Researcher: The target is a DUF3630 family protein: MQNLTKEDIQQHAVVNEQSVEIRVALPLTPLKTQQWAEKFCGLFDFKLSETDWGADRFQAVITANKGDTDLQCMLCIEWLCEAIWLEPIGTQQSPSIILNYLIQQ

The starting design is a 72-residue minibinder: SRAIRRERRRFFAALADTVERGEARFDRLIRNAAGGVDRARLERALRRFRRNVKSYTANMNAEYDELERLFP

Predicted structure:
């Protein structure tokens, strides 16, 4: 497993219309994904909850509540599409807000 | 263990269903492509999807092989 770093994520996070893509290596399997997700959340002070597993997919709700920040998004991983991304949850969130949060940590 | 082998069978059955639906979606998109540029892009995406199926299947088989070795 590649060592996941804050800097690597910040350098490879890309906003699109719907989400923030994180263009780093995926955890190889769902069995390794819990550790990956906990590491990611630890790096950016997210709390991980509401995990859901499919054959080729992981998703979880992640939240950050610190200072003036009140951020909620969905962390998603799909292996067959080789994708990791964060989707905003709620009408007060946007991909740009998510990216700004990641960059400031 | 019998529990791990059962879970392995369940996982790969679910994965096969997911792959089948993905292939069907690519087939529909390719059939409905408006032009040759779009069709070529979709065909490249389908080839990438198939490569990913192969490598993901190999990784998951290796994980289940390890689990079955550790918990026979």
């Amino acid at each position: 497993m590649q060592n996941l770093t804050k800097e690597d994520i910040q350098q490879h996070a890309v906003v699109n219309e719907q989400s923030v893509e994180i263009r780093v290596a995926l955890p190889l399997t769902p069995l390794k994904t819990q550790q990956w997700a906990e590491k990611f959340c630890g790096l950016f002070d997210f709390k991980l909850s509401e995990t859901d597993w499919g054959a080729d997919r992981f998703q979880a709700v992640i939240t950050a509540n610190k200072g003036d920040t009140d951020l909620q998004c969905m962390l998603c991983i799909e292996w067959l599409c080789e994708a990791i991304w964060l989707e905003p949850i709620g009408t007060q969130q946007s991909p740009s807000i998510i990216l700004n949060y990641l960059i400031q940590q | 263990s019998r529990a791990i082998r059962r879970e392995r069978r369940r996982f790969f059955a679910a994965l096969a269903d997911t792959v089948e639906r993905g292939e069907a979606r690519f087939d529909r998109l390719i059939r409905n492509a408006a032009g040759g540029v779009d069709r070529a892009r979709l065909e490249r995406a389908l080839r990438r999807f198939r490569r990913n199926v192969k490598s993901y299947t190999a990784n998951m088989n290796a994980e289940y092989d390890e689990l079955e070795r550790l918990f026979p």

Where do they meet?

Modeller: Mostly along target loops. On binder helix 1, F11 and L15 cover target A55. On helix 2, F49, N52 and V53 surround target L80, with N52 hydrogen-bonding to its backbone. Binder Y56 lies among target P30, A55, D56, W79 and L80, while binder M60 and E63 face the stretch from target T29 to K32. All structures and outcomes here are computed predictions, not measurements.

Researcher: What does N32D, on helix 1, do?

Modeller: Predicted affinity is essentially unchanged. Neither side chain keeps contact with the target, and the starting design remains the current lead.

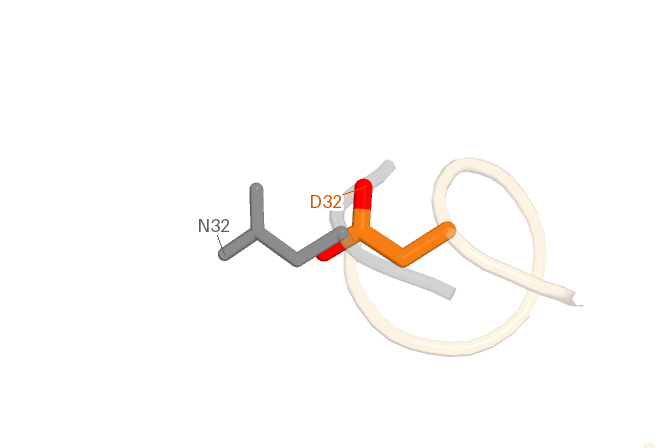
Binder N32D, old side chain gray and new orange, with no target residue (blue in other close-ups) near enough to draw. Each close-up shows one of several predicted models, with close polar atoms joined by dashes; the text follows the consensus of the predictions, so the two can differ.

Researcher: And Y56M+M60Y, on helix 2?

Modeller: The pair is predicted to bind worse. Y56 hydrogen-bonds to the backbone of target A55, and M60 rests against target T29 and P30. Methionine cannot donate that bond, which may matter, but the variant's placement is uncertain.

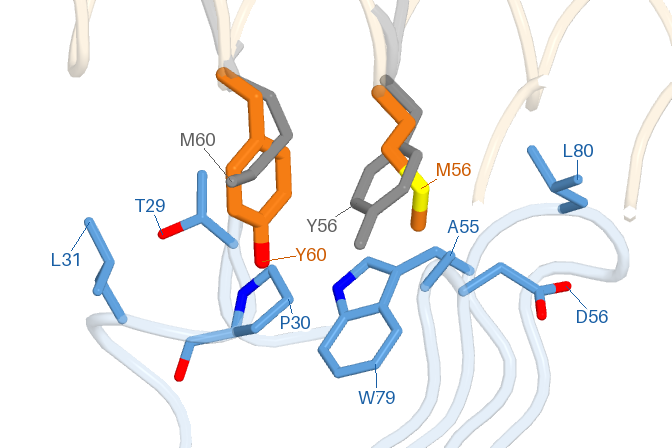
Y56M+M60Y laid onto the earlier pose, near target P30, A55, W79 and L80.

Researcher: What about F11V+F49Y+M60H+E63Y?

Modeller: Predicted affinity falls, and the new contacts cannot be trusted. The trial shrinks the side chain over target A55, adds polarity beside target L80 and P30, and removes a salt bridge to target K32. Any of these could contribute.

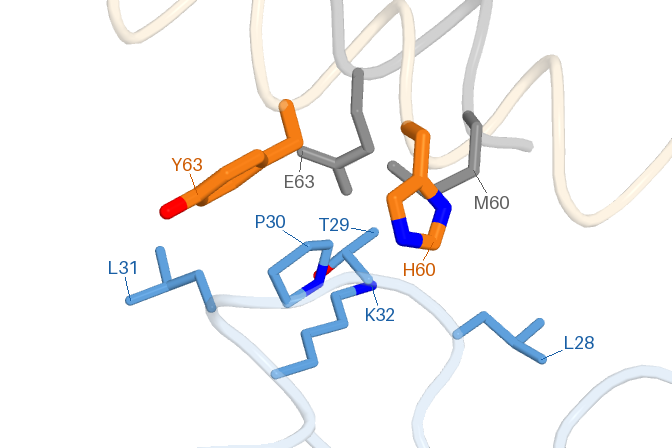
E63Y and M60H beside target L28 through K32.

Researcher: How does T18I+E63Y fare, with a replacement on each helix?

Modeller: It is expected to enhance affinity and becomes the current lead. Where T18 only grazes the target, I18 settles against target D56. Y63 lies along target T29 and P30, giving up glutamate's hydrogen bond to T29 and salt bridge to K32. Binder L15 loosens from target A55. Added nonpolar surface may outweigh those losses, though neither replacement earns the credit alone.

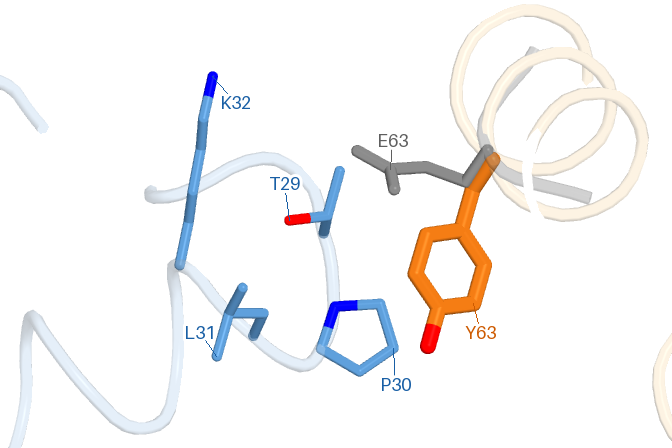
E63Y beside target T29, P30, L31 and K32.

Researcher: What happens with A14F+L15W+R48H+Y63N?

Modeller: Predicted affinity falls sharply. Binder A14 and L15 skim target A55, R48 forms a salt bridge with target E82, and Y63 covers target T29 and P30. No reliable arrangement emerges, so crowding near A55 and loss of the other contacts are only possibilities.

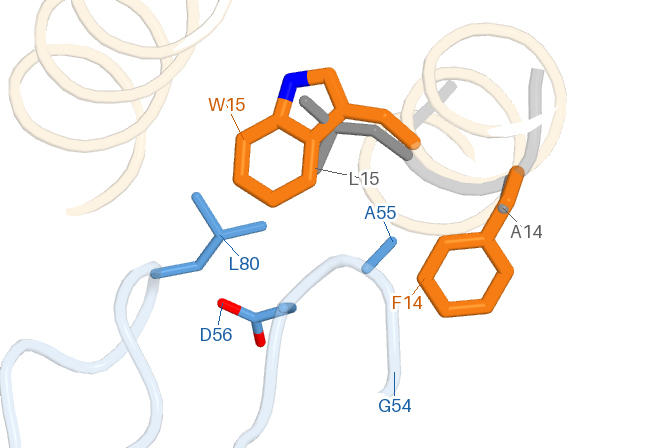
A14F and L15W laid onto the earlier pose, near target G54, A55, D56 and L80.

Researcher: And N61Q, on helix 2?

Modeller: Predicted affinity holds level. Neither amide engages the target consistently, and N61 stays.

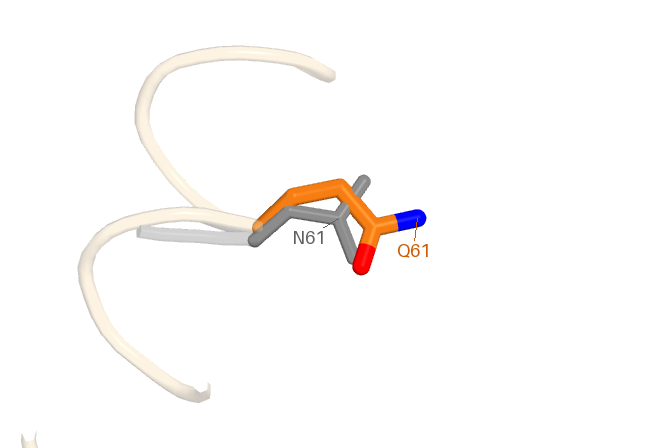
N61Q, with no target residue close enough to draw.

Researcher: How about L15Y+Y56F+N59Q+M60L?

Modeller: This is expected to reduce affinity greatly. Phenylalanine lacks the hydroxyl through which Y56 can bond to target A55, and tyrosine adds bulk at binder position 15, beside the same loop. The other replacements face target L28 and P30. Without a dependable structure, the cause stays open.

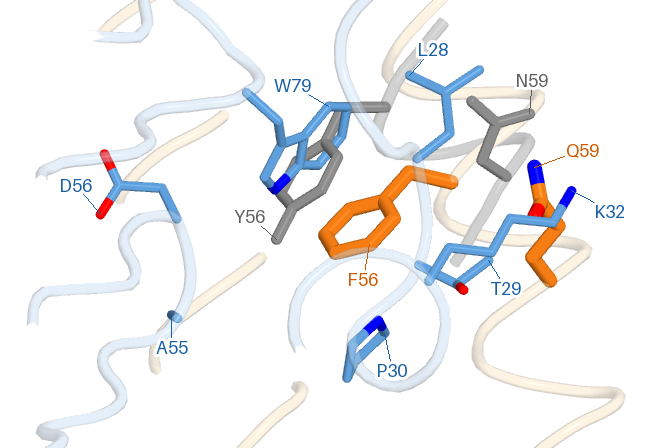
Y56F and N59Q near target L28, P30, A55 and W79.

Researcher: What does N52R do on helix 2?

Modeller: It is predicted to bind about as well, so N52 stays. Arginine keeps the bond to target L80's backbone and adds a salt bridge to target E82, while binder N59 gains a bond to target L28's backbone. The cost of stripping water from these polar groups may offset their pairing.

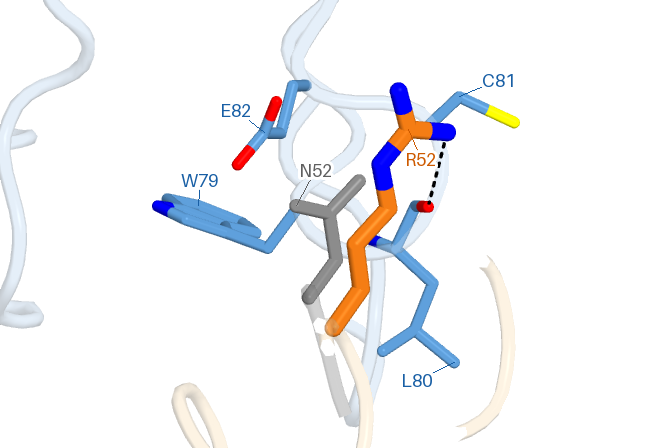
N52R beside target W79, L80, C81 and E82.

Researcher: And R48I+Y56H+N59R+Y63W, all on helix 2?

Modeller: Predicted affinity rises greatly, and all four enter the current lead. W63 spans target T29, P30 and now L31. The smaller H56 keeps the bond to target A55's backbone and still meets target W79 and L80. R59 leans on target L28, which asparagine only brushed. I48 has no lasting contact, but binder R51 takes over the salt bridge to target E82, and binder L15 returns to A55. Tryptophan's broad ring plausibly suits the proline and leucine surface, though this trial cannot apportion the gain.

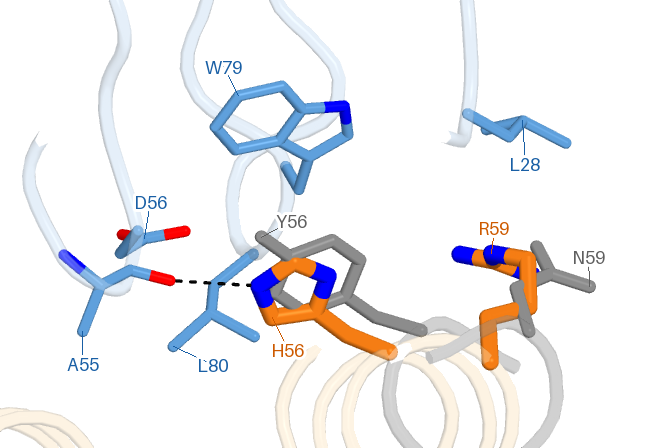
Y56H and N59R near target L28, A55, D56, W79 and L80.

Researcher: What comes of L15W+R59I?

Modeller: It is predicted to bind far worse. In the current lead, L15 contacts target A55 and R59 contacts target L28; their replacements cannot be placed reliably. Tryptophan may be too bulky there, but it is not the only change.

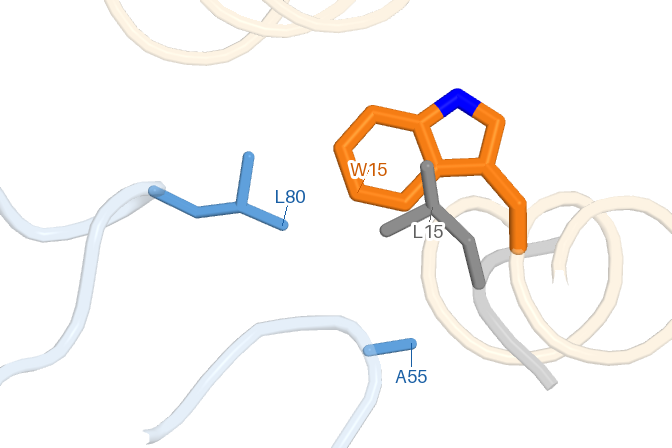
L15W laid onto the earlier pose, beside target A55 and L80.

Researcher: And N52R+H56Y+W63Y+Y64W?

Modeller: Predicted affinity falls. R52 pairs with target E82, but binder R51 loses that salt bridge. Y56 keeps the bond to target A55, Y63 fails to reach target L31, and binder position 64 stays out of steady contact. Reduced coverage of L31 and competition for E82 are plausible causes.

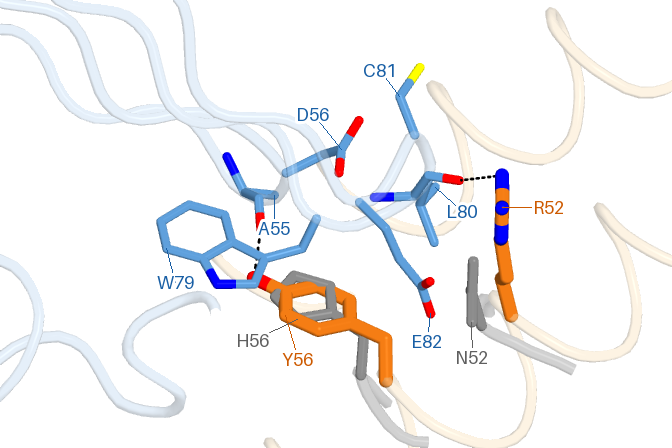
H56Y and N52R near target A55, D56, W79, L80 and E82.

Researcher: How does F11M+L15W fare, on helix 1?

Modeller: It is expected to reduce affinity substantially. Both original residues sit against target A55, and the variant has no trustworthy placement. Every trial containing L15W has dropped steeply, suggesting limited room, although losing F11's ring may also matter.

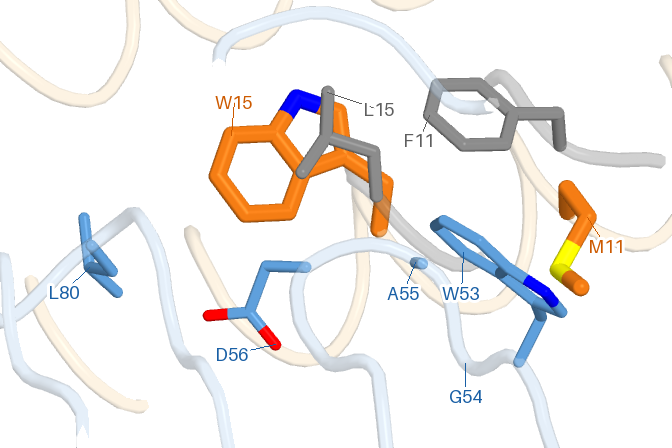
F11M+L15W near target W53, G54, A55, D56 and L80.

Researcher: What about R59N?

Modeller: Predicted affinity rises, so the original asparagine rejoins the current lead. Both side chains contact target L28, leaving the difference unexplained by contacts. A short, neutral residue may simply cost less to hold there. This also suggests that the earlier gain came from the replacements accompanying N59R.

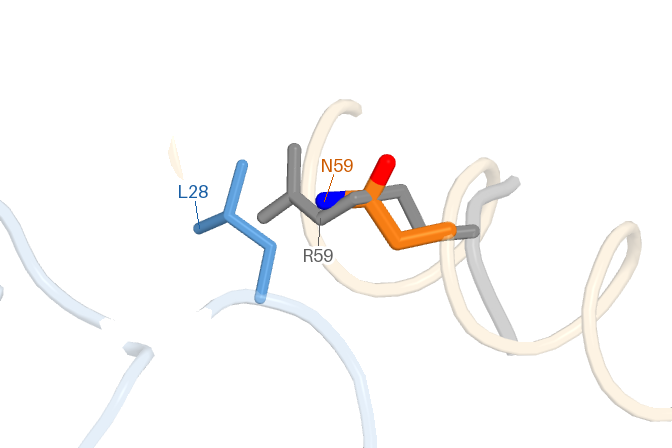
R59N beside target L28.

Researcher: And N52L+H56Y+N59W+M60E?

Modeller: The combination is predicted to bind much worse, with no dependable geometry. Leucine cannot make N52's side-chain bond to target L80, tryptophan adds bulk near target L28, and glutamate puts charge where methionine meets nonpolar target P30. Tyrosine at binder position 56 bonds to target A55 in earlier designs, but its share here is unknown.

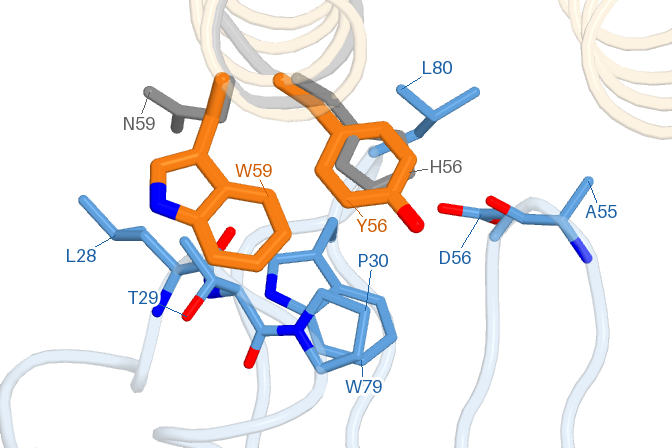
N59W and H56Y laid onto the earlier pose, near target L28, P30, A55 and W79.

Researcher: What does A14V+I18Y+N52M+V53K do?

Modeller: Predicted affinity falls steeply. Binder positions 14 and 18 grow beside target A55 and D56, N52's bonding amide disappears, and lysine replaces the valine touching target L80. Crowding or buried charge could be responsible, but the new contacts are unresolved.

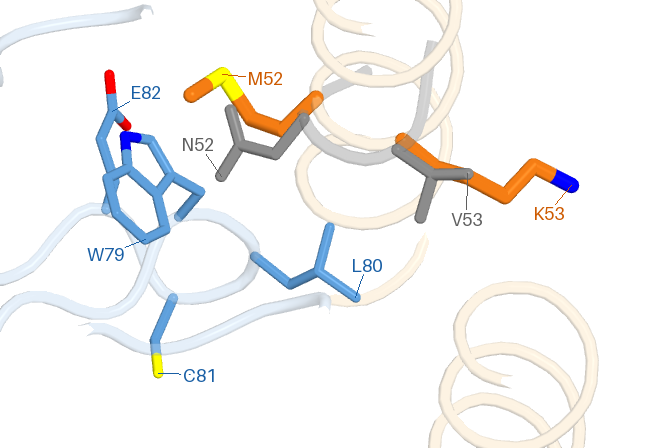
N52M and V53K laid onto the earlier pose, near target W79, L80, C81 and E82.

Researcher: How about I18Y+F49G+N59W+W63Y?

Modeller: It is expected to reduce affinity severely. Larger rings replace the residues facing target D56 and L28, while a smaller one replaces W63. Glycine removes a side chain from beside target L80 and may destabilize helix 2. The binding arrangement is too uncertain to separate these effects.

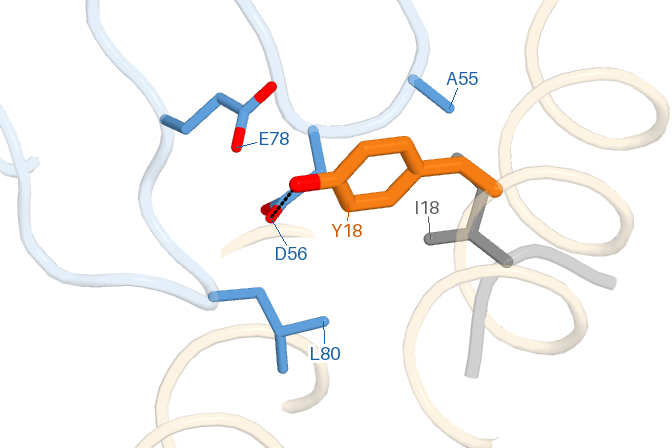
I18Y near target A55, D56, E78 and L80.

Researcher: And F49V?

Modeller: Predicted affinity barely moves, and F49 stays. Phenylalanine presses against target L80 whereas valine hardly reaches it, so that ring contact appears dispensable.

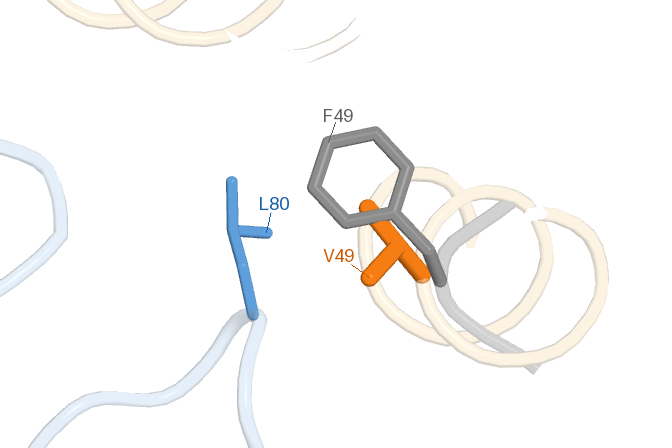
F49V beside target L80.

Researcher: Which design comes out best overall?

Modeller: The one carrying T18I+R48I+Y56H+E63W, which has a confidently modelled interface and is predicted to bind far better than the start: SRAIRRERRRFFAALADIVERGEARFDRLIRNAAGGVDRARLERALRIFRRNVKSHTANMNAWYDELERLFP

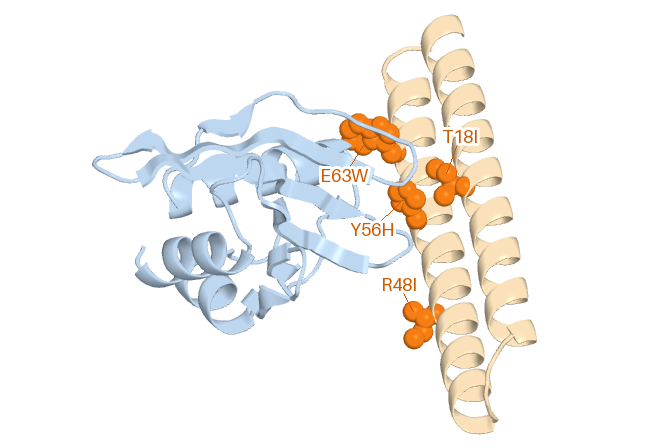
The final complex, target pale blue and binder pale orange, with side chains that differ from the start as orange spheres.

Researcher: What does this target want from a binder?

Modeller: The predictions favor nonpolar cover around hydrogen bonds to the target's loop backbone. On helix 1, that means F11 and L15 over target A55, and I18 against target D56. On helix 2, it means hydrogen-bond donors at positions 52 and 56, for target L80 and A55, with hydrophobic V53 against L80, M60 against target P30, and a broad W63 across target T29 to L31. Binder R51 supplies a charge partner for target E82. Asparagine is preferred to arginine at binder position 59, and position 49 tolerates valine.

They disfavor combinations that put large aromatics at binder positions 15, 18 or 59, remove the donors at 52 or 56, or place charge at 53 or 60. Those warnings, like the gains at 18, 56 and 63, rest on grouped replacements, so each position's own contribution remains an inference.